# Side-chain replacements in a minibinder for ribosomal protein uL11A

The target is large ribosomal subunit protein uL11A.

Target sequence: MPPKFDPNEVKYLYLRAVGGEVGASAALAPKIGPLGLSPKKVGEDIAKATKEFKGIKVTVQLKIQNRQAAASVVPSASSLVITALKEPPRDRKKDKNVKHSGNIQLDEIIEIARQMRDKSFGRTLASVTKEILGTAQSVGCRVDFKNPHDIIEGINAGEIEIPEN

Starting design: SEMDRLYDEAKEMKEEAVELFEEAKERGDDFDLEKAEQFLEFGKASVEFIKEDKEEGDYDEVLIAYADAEFAFRNAIAYIEQ

Predicted starting complex, target first:
């Protein structure tokens, strides 16, 4: 049997949603019904919280306490990097197992870092930029036509300067 | 497959981050517990997203979820070790 749940305890649940859409209550019910939450109400809150990401699949955090849920969009460096690549839609059924091969300008990476800075651990812009470069490395793209790790090394060596703001 | 390898790597990152978190809590280390926990839960969810996307054969989504897991666990560890 599951242990008793303390309703004052904060619980975090992460799920994916398409921005701005009032999600299907059936997909939410198994995850949140046992927690005493209304799938309809939560779905409406998710749609409201994600409206600026209309049509884009994003990760949503539900902060659950006292049988209430607060929905917020999780910063997703990967989604911002993929969007910045401006690649045409892939035929996902045909192009499976292929990493992204596009290129992003370093200035665009820095701008993504600015967006992420307010939504993550408070660090220097250079530090957050290196994190976004790590994400670019993981998705397989180039930055200023170089391997992202080479850019990271340049930042560490002081050869590539990142603005403070 | 490559998707299987990515899933295995993400699970290893999860195990490391969870172990560090639980050990730091047991020692009574002074760190931002709530922030570390949030990133851990984000990372755990992202590992499950990798599994779902891998089963559907959606490699682009696997890469996104893998990058999210890596980001989440790295930040969790940063809060634990700050």
């Amino acid at each position: 049997m599951p242990p008793k749940f303390d309703p004052n305890e904060v619980k975090y649940l992460y799920l994916r949603a398409v921005g701005g859409e009032v999600g299907a209550s059936a997909a939410l019910a198994p995850k949140i019904g046992p927690l005493g939450l209304s799938p309809k109400k939560v779905g409406e809150d998710i749609a409201k919280a994600t409206k600026e990401f209309k049509g884009i699949k994003v990760t949503v955090q539900l902060k659950i306490q006292n049988r209430q849920a607060a929905a917020s969009v999780v910063p997703s460096a990967s989604s911002l990097v993929i969007t910045a690549l401006k690649e045409p839609p892939r035929d996902r059924k045909k192009d499976k197992n292929v990493k992204h091969s596009g290129n992003i300008q370093l200035d665009e990476i820095i701008e993504i870092a600015r967006q992420m800075r307010d939504k993550s651990f408070g660090r220097t812009l250079a530090s957050v930029t290196k994190e976004i470069l790590g994400t670019a490395q993981s998705v397989g793209c180039r930055v200023d036509f170089k391997n992202p790790h080479d850019i990271i090394e340049g930042i560490n060596a002081g050869e590539i300067e990142i603005p403070e703001n | 497959s490559e998707m299987d390898r990515l899933y295995d790597e993400a699970k290893e990152m999860k195990e490391e981050a969870v172990e560090l978190f639980e050990e730091a809590k047991e020692r009574g280390d002074d760190f931002d517990l709530e922030k570390a926990e949030q990133f851990l839960e984000f990372g755990k969810a992202s590992v499950e997203f990798i599994k779902e996307d891998k089963e559907e054969g959606d490699y682009d989504e696997v890469l996104i979820a893998y990058a999210d897991a890596e980001f989440a666990f790295r930040n969790a560890i940063a809060y634990i070790e700050q």

All structures and binding effects here come from computational prediction, so they are plausible estimates rather than measurements.

## The binder's helices and the target's strands

Step 1, A45E+Y59Q, gives a large predicted loss against the starting design. On binder helix 2, Glu45 lies against target Tyr14 as alanine did. On helix 3, Gln59 gives up tyrosine's contacts with target Lys96 and Val98, and binder Glu70 loses its hydrogen bond to target Ser138. Crowding a charge against Tyr14 or removing an aromatic ring could each be costly.

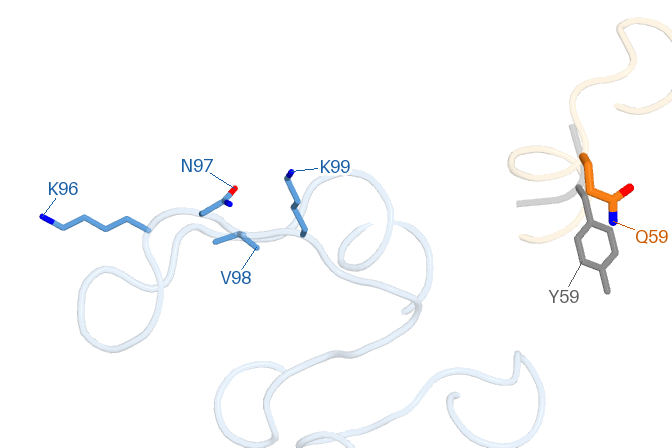
Y59Q near target Lys96 and Val98, with the old side chain gray, the new one orange and target residues blue. Dashes in these pictures mark polar contacts in a single prediction; some don't hold up in repeat predictions, and the text doesn't count them.

Step 2, F42S+A67T, is predicted to be deleterious. Phe42 on binder helix 2 covers target Tyr14, Thr59 and Val74, whereas serine reaches only Tyr14. Thr67 on helix 3 firms up alanine's marginal contact with target Ser138. Lost nonpolar coverage is a plausible cause, though the replacements are not separated.

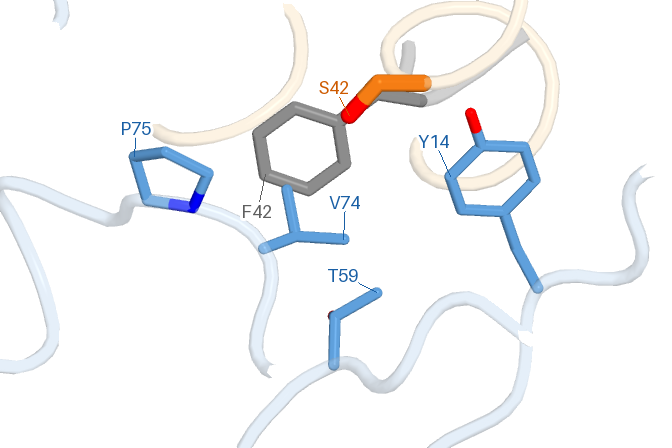
F42S beside target Tyr14, Thr59 and Val74.

With F49L+D53E in step 3, predicted affinity is much lower. Near the end of binder helix 2, the smaller Leu49 keeps target Arg16 but loses Leu15, and the longer Glu53 moves its salt bridge from Arg16 to target Lys57. Helix 3 contacts also shift: binder Arg74 and Asn75 release target Glu131, while new contacts form with target His100 and Ser120. A weaker hold around Arg16 may be responsible.

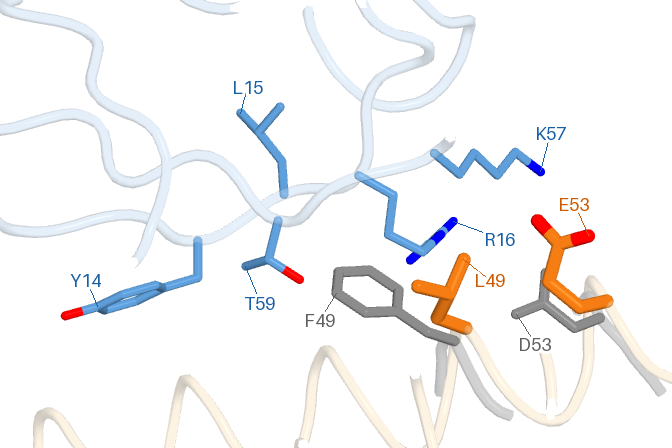
F49L+D53E with target Leu15, Arg16 and Lys57.

Step 4, E56R, is predicted to be neutral. Glu56, at the end of binder helix 2, has no lasting partner, and arginine brings a positive charge near target Arg16 and Lys57. Any repulsion seems small, perhaps because the flexible side chain can turn toward solvent.

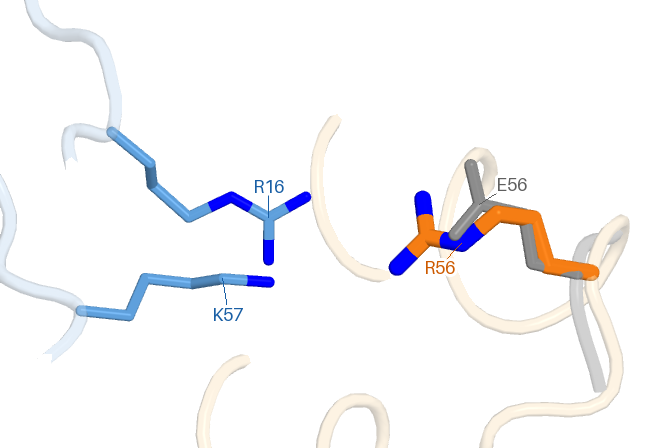
E56R near target Arg16 and Lys57.

M3L, in step 5, leaves predicted affinity about the same. Neither side chain at this position on binder helix 1 engages the target consistently, although binder Asn75 gains a contact with target Ser120 elsewhere. The starting sequence remains the best design so far.

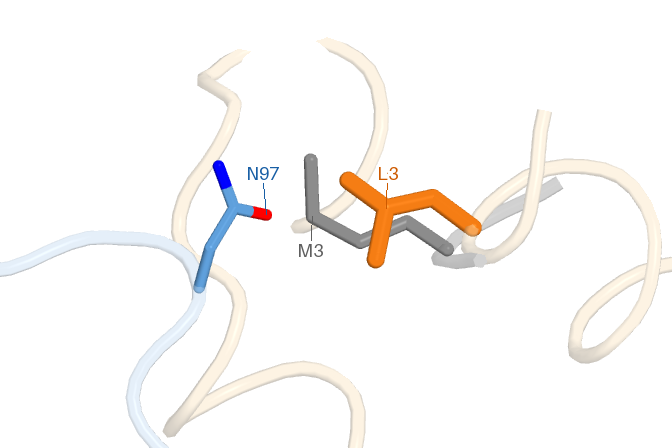
M3L with target Asn97.

## The serine pair and the strand face

Step 6, D68V, is predicted to be strongly deleterious. Asp68 on binder helix 3 hydrogen-bonds to target Ser76 and Ser78, where a loop enters a helix. Valine cannot make these bonds and finds no other partner, probably leaving the serines poorly satisfied. Binder Gln38 also loses a backbone hydrogen bond with target Tyr14, and binder Tyr59 leaves target Val98.

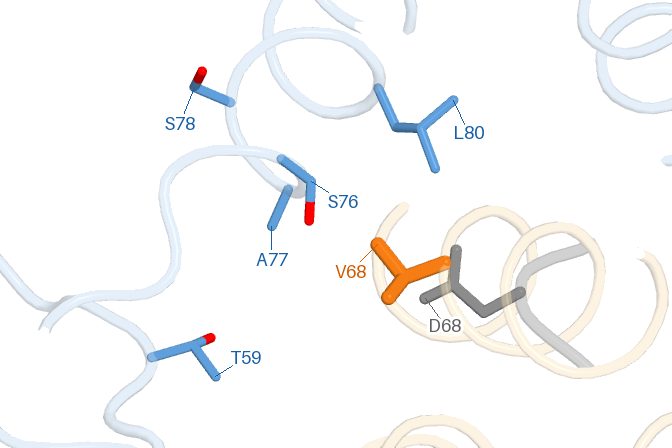
D68V facing target Ser76 and Ser78.

Step 7 combines D60W+D68H, for a predicted loss. His68 retains the serine hydrogen bonds, but is bulkier than aspartate and lacks its negative charge. Earlier on binder helix 3, Trp60 trades a salt bridge with target Arg90 for packing against Arg92 and His100. Hydrogen bonds to target Ser138 and Glu131 disappear too, and either replacement could account for the result.

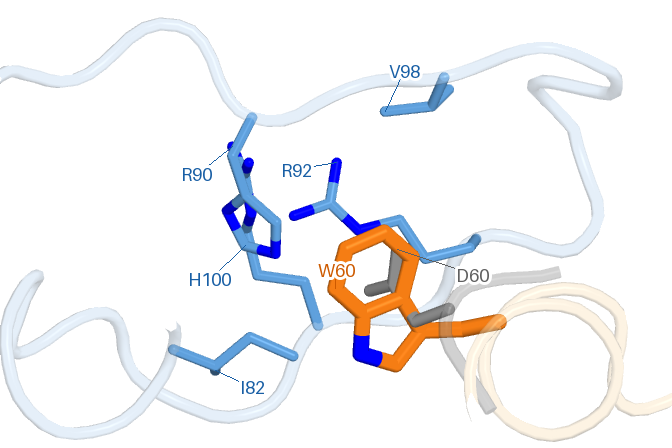
D60W among target Arg90, Arg92 and His100.

In step 8, F49W is predicted to be beneficial. Phenylalanine on binder helix 2 touches target Leu15 and Arg16, and tryptophan extends that footprint to Tyr14 and Thr59. The broader ring probably covers the strand face more fully. Binder Asn75 gains contact with target Ser120, while the binder gives up contacts with target Val74 and Val98 and Gln38's hydrogen bond to target Tyr12. F49W is carried forward in the best design so far.

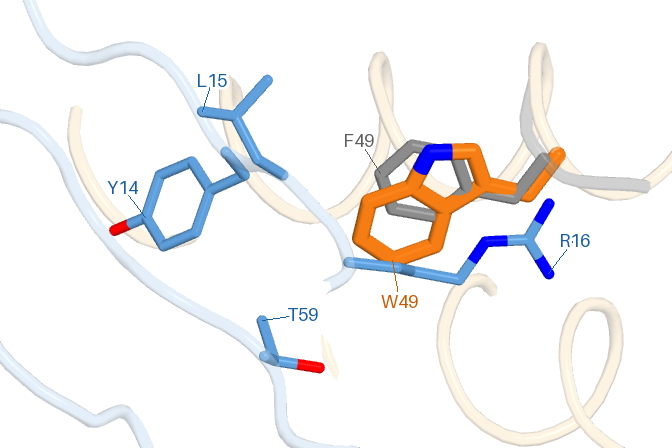
F49W against target Tyr14, Leu15, Arg16 and Thr59.

## Around target Tyr12 and the Ser120 loop

Predicted affinity is lower with E34D+N75M in step 9. On binder helix 2, the shorter Asp34 keeps glutamate's hydrogen bond and packing with target Tyr12, but misses its salt bridge to target Lys63. On helix 3, Asn75 touches target Ser120 and hydrogen-bonds to the Phe121 backbone, and methionine does neither. Binder Gln38 regains its bond to Tyr12, which apparently does not compensate.

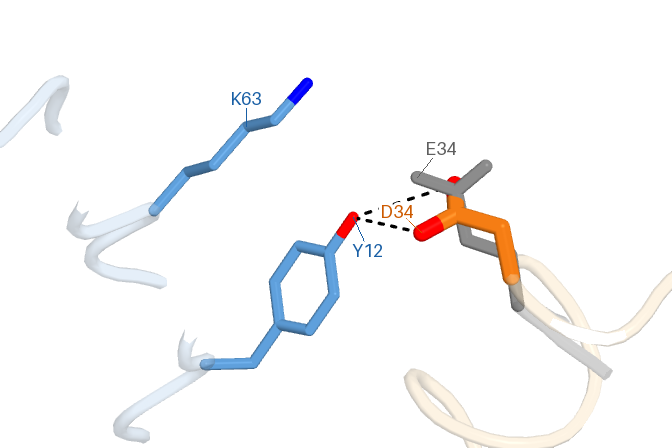
E34D beside target Tyr12 and Lys63.

Step 10, N75M+Q82N, also brings a predicted loss. Binder Met75 again lacks asparagine's loop contacts and only grazes target Arg123 and Glu131. At the binder's C-terminus, shortening Gln82 loosens its contact with target Phe121. Binder Ala78 leaves that ring too, and Ala45 leaves target Tyr14. The shared N75M suggests that the polar amide matters, but it is never tested alone.

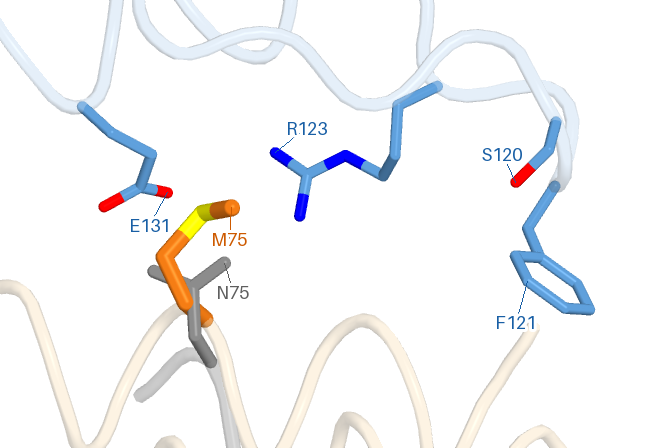
N75M near target Ser120, Phe121, Arg123 and Glu131.

Step 11, E37L+F39H, yields a predicted gain. Both positions are on binder helix 2. Glu37 only brushes target Val10, whereas leucine sets a nonpolar surface against target Tyr12. Phe39 skims target Lys119 and Ser120, whereas histidine rests against Lys119 and hydrogen-bonds to its backbone, something phenylalanine's ring cannot do.

Binder Lys35 also gains a hydrogen bond to the backbone of target Asp118, while the binder loses Glu61's salt bridge to target Lys57 and Asn75's contact with Ser120. Either replacement, or both, may supply the gain. The pair joins F49W in the best design so far.

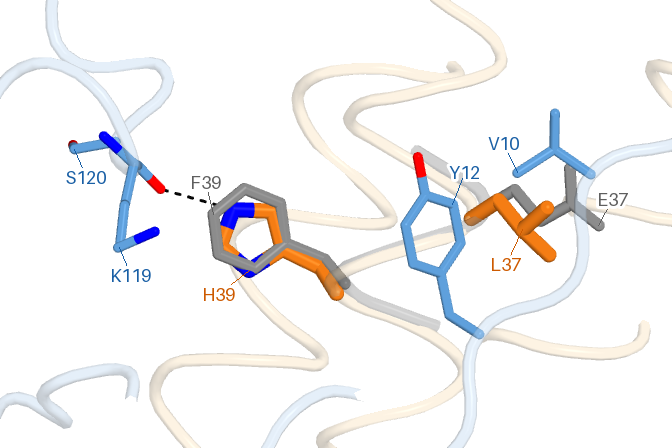
E37L+F39H with target Val10, Tyr12, Lys119 and Ser120.

## Along binder helix 3

D68F, in step 12, causes a large predicted loss. The ring lies against target Ser76 and Ser78 but cannot replace aspartate's hydrogen bonds. Binder Lys35 and His39 lose their bonds to the target backbone, and binder Phe42 shifts from Ser76 to target Thr59. As with valine, a nonpolar group seems a poor match for the serine hydroxyls, and here its bulk may also displace neighboring contacts.

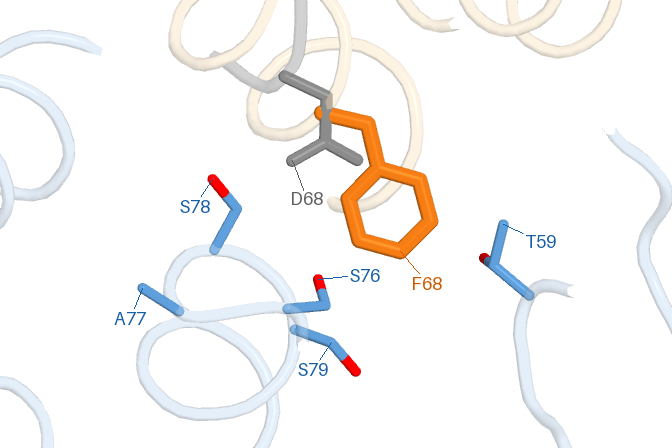
D68F against target Ser76 and Ser78.

Step 13, E70R, makes no appreciable difference to predicted affinity. Binder Glu70 hydrogen-bonds to target Ser138, while arginine only grazes Gly134 and Ser138. Since even a charge reversal is tolerated, this bond probably contributes little, and its loss is unlikely to explain steps 1 and 7.

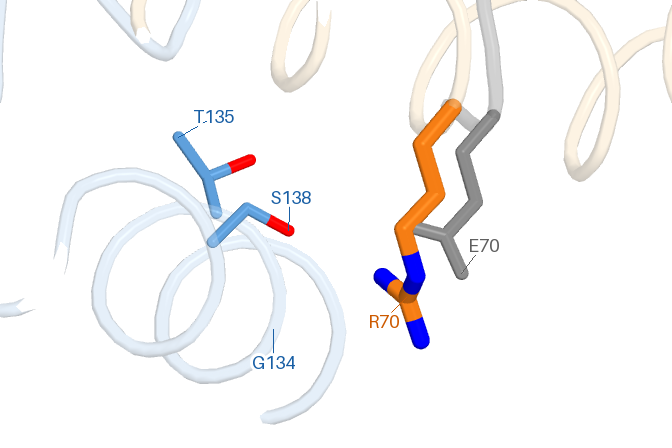
E70R near target Gly134 and Ser138.

Step 14, D68N, is predicted to be deleterious. Binder Asn68 keeps the hydrogen bonds to target Ser76 and Ser78, and binder Phe42 gains contact with target Thr59, so the contacts alone do not explain the loss. A charged carboxylate may accept stronger hydrogen bonds here than an amide. This fits the other variants: designs with asparagine or histidine keep the bonds and lose less than those with valine or phenylalanine.

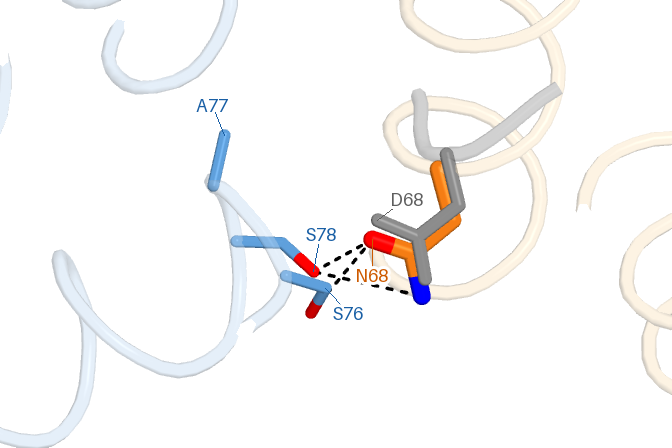
D68N with target Ser76, Ala77 and Ser78.

For L63A in step 15, the predicted effect is neutral. Binder Leu63 rests against target Val139, and alanine retains only a faint contact with it and Ser138. Binder Phe42 again picks up target Thr59. The leucine's packing appears dispensable, though the best design so far keeps it.

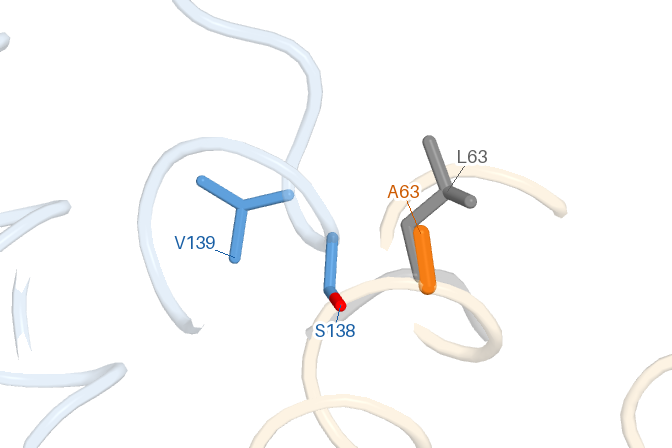
L63A beside target Ser138 and Val139.

## The target's tyrosines and binder helix 1

Step 16, E41D+F42Y, lowers predicted affinity. On binder helix 2, Asp41 touches target Tyr12 and Tyr14 as glutamate does. Tyr42 keeps phenylalanine's contact with Tyr14 but exchanges target Ser76 for Thr59, and binder Tyr66 gains target Ser138. These contacts offer no clear cause. The added hydroxyl or the shorter acid may fit less well.

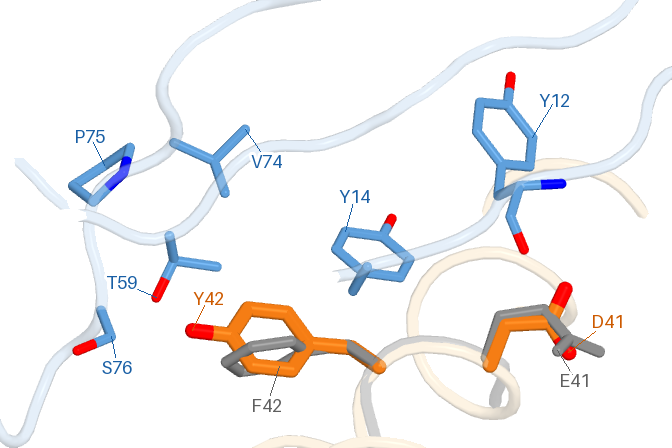
E41D+F42Y with target Tyr12, Tyr14, Thr59 and Ser76.

Q38H, in step 17, is a predicted loss. Gln38 on binder helix 2 lies against target Tyr12 and hydrogen-bonds to target Gln61. Histidine abandons both to pack and hydrogen-bond with target Tyr14, while binder Phe42 adds target Thr59. Glutamine's flexible amide may span Tyr12 and Gln61 in a way the rigid ring cannot.

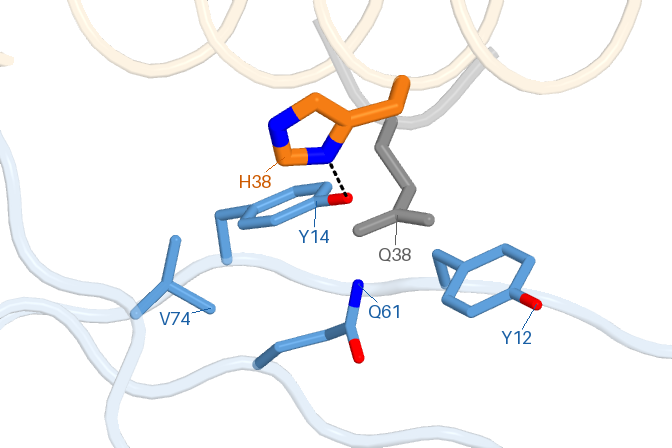
Q38H among target Tyr12, Tyr14 and Gln61.

Step 18, E22N, is predicted to be neutral. Neither glutamate nor asparagine at this site on binder helix 1 makes a persistent contact with the target, so removing the charge presumably matters little. The replacement is not kept.

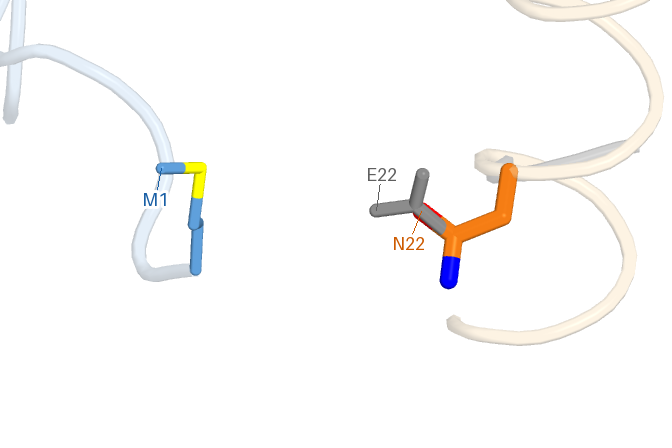
E22N with target Met1.

## The resulting interface

The best design overall carries E37L+F39H+F49W. Its predicted affinity is much higher than that of the starting design, and its interface is modelled with confidence.

Final design: SEMDRLYDEAKEMKEEAVELFEEAKERGDDFDLEKALQHLEFGKASVEWIKEDKEEGDYDEVLIAYADAEFAFRNAIAYIEQ

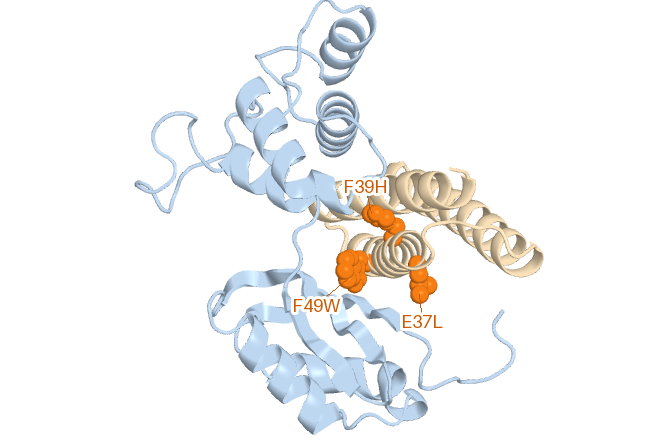
The final complex, with the target pale blue, the binder pale orange and the side chains that differ from the start as orange spheres.

Along binder helix 2, the predictions favor broad coverage of the target's strands. That means a large aromatic, Trp49, over target Tyr14, Leu15 and Arg16, and a flexible amide, Gln38, reaching target Tyr12 and Gln61. They also favor binder Leu37 against Tyr12 together with a hydrogen-bonding His39 at the target Lys119 backbone. On evidence from paired replacements only, they favor keeping binder Glu34, Glu41, Phe42, Ala45 and Asp53, the last salt-bridged to Arg16.

On helix 3, the clearest predicted preference is for a small carboxylate, Asp68, facing target Ser76 and Ser78. A polar Asn75, bonded to target Glu131 and the Phe121 backbone, also appears worth keeping. Binder positions 3, 22, 56, 63 and 70 tolerate the replacements tried.

Above all, the predictions argue against nonpolar side chains at binder position 68, where even a neutral amide falls short. They also disfavor histidine at 38 and, less certainly, smaller side chains at 42 and 49.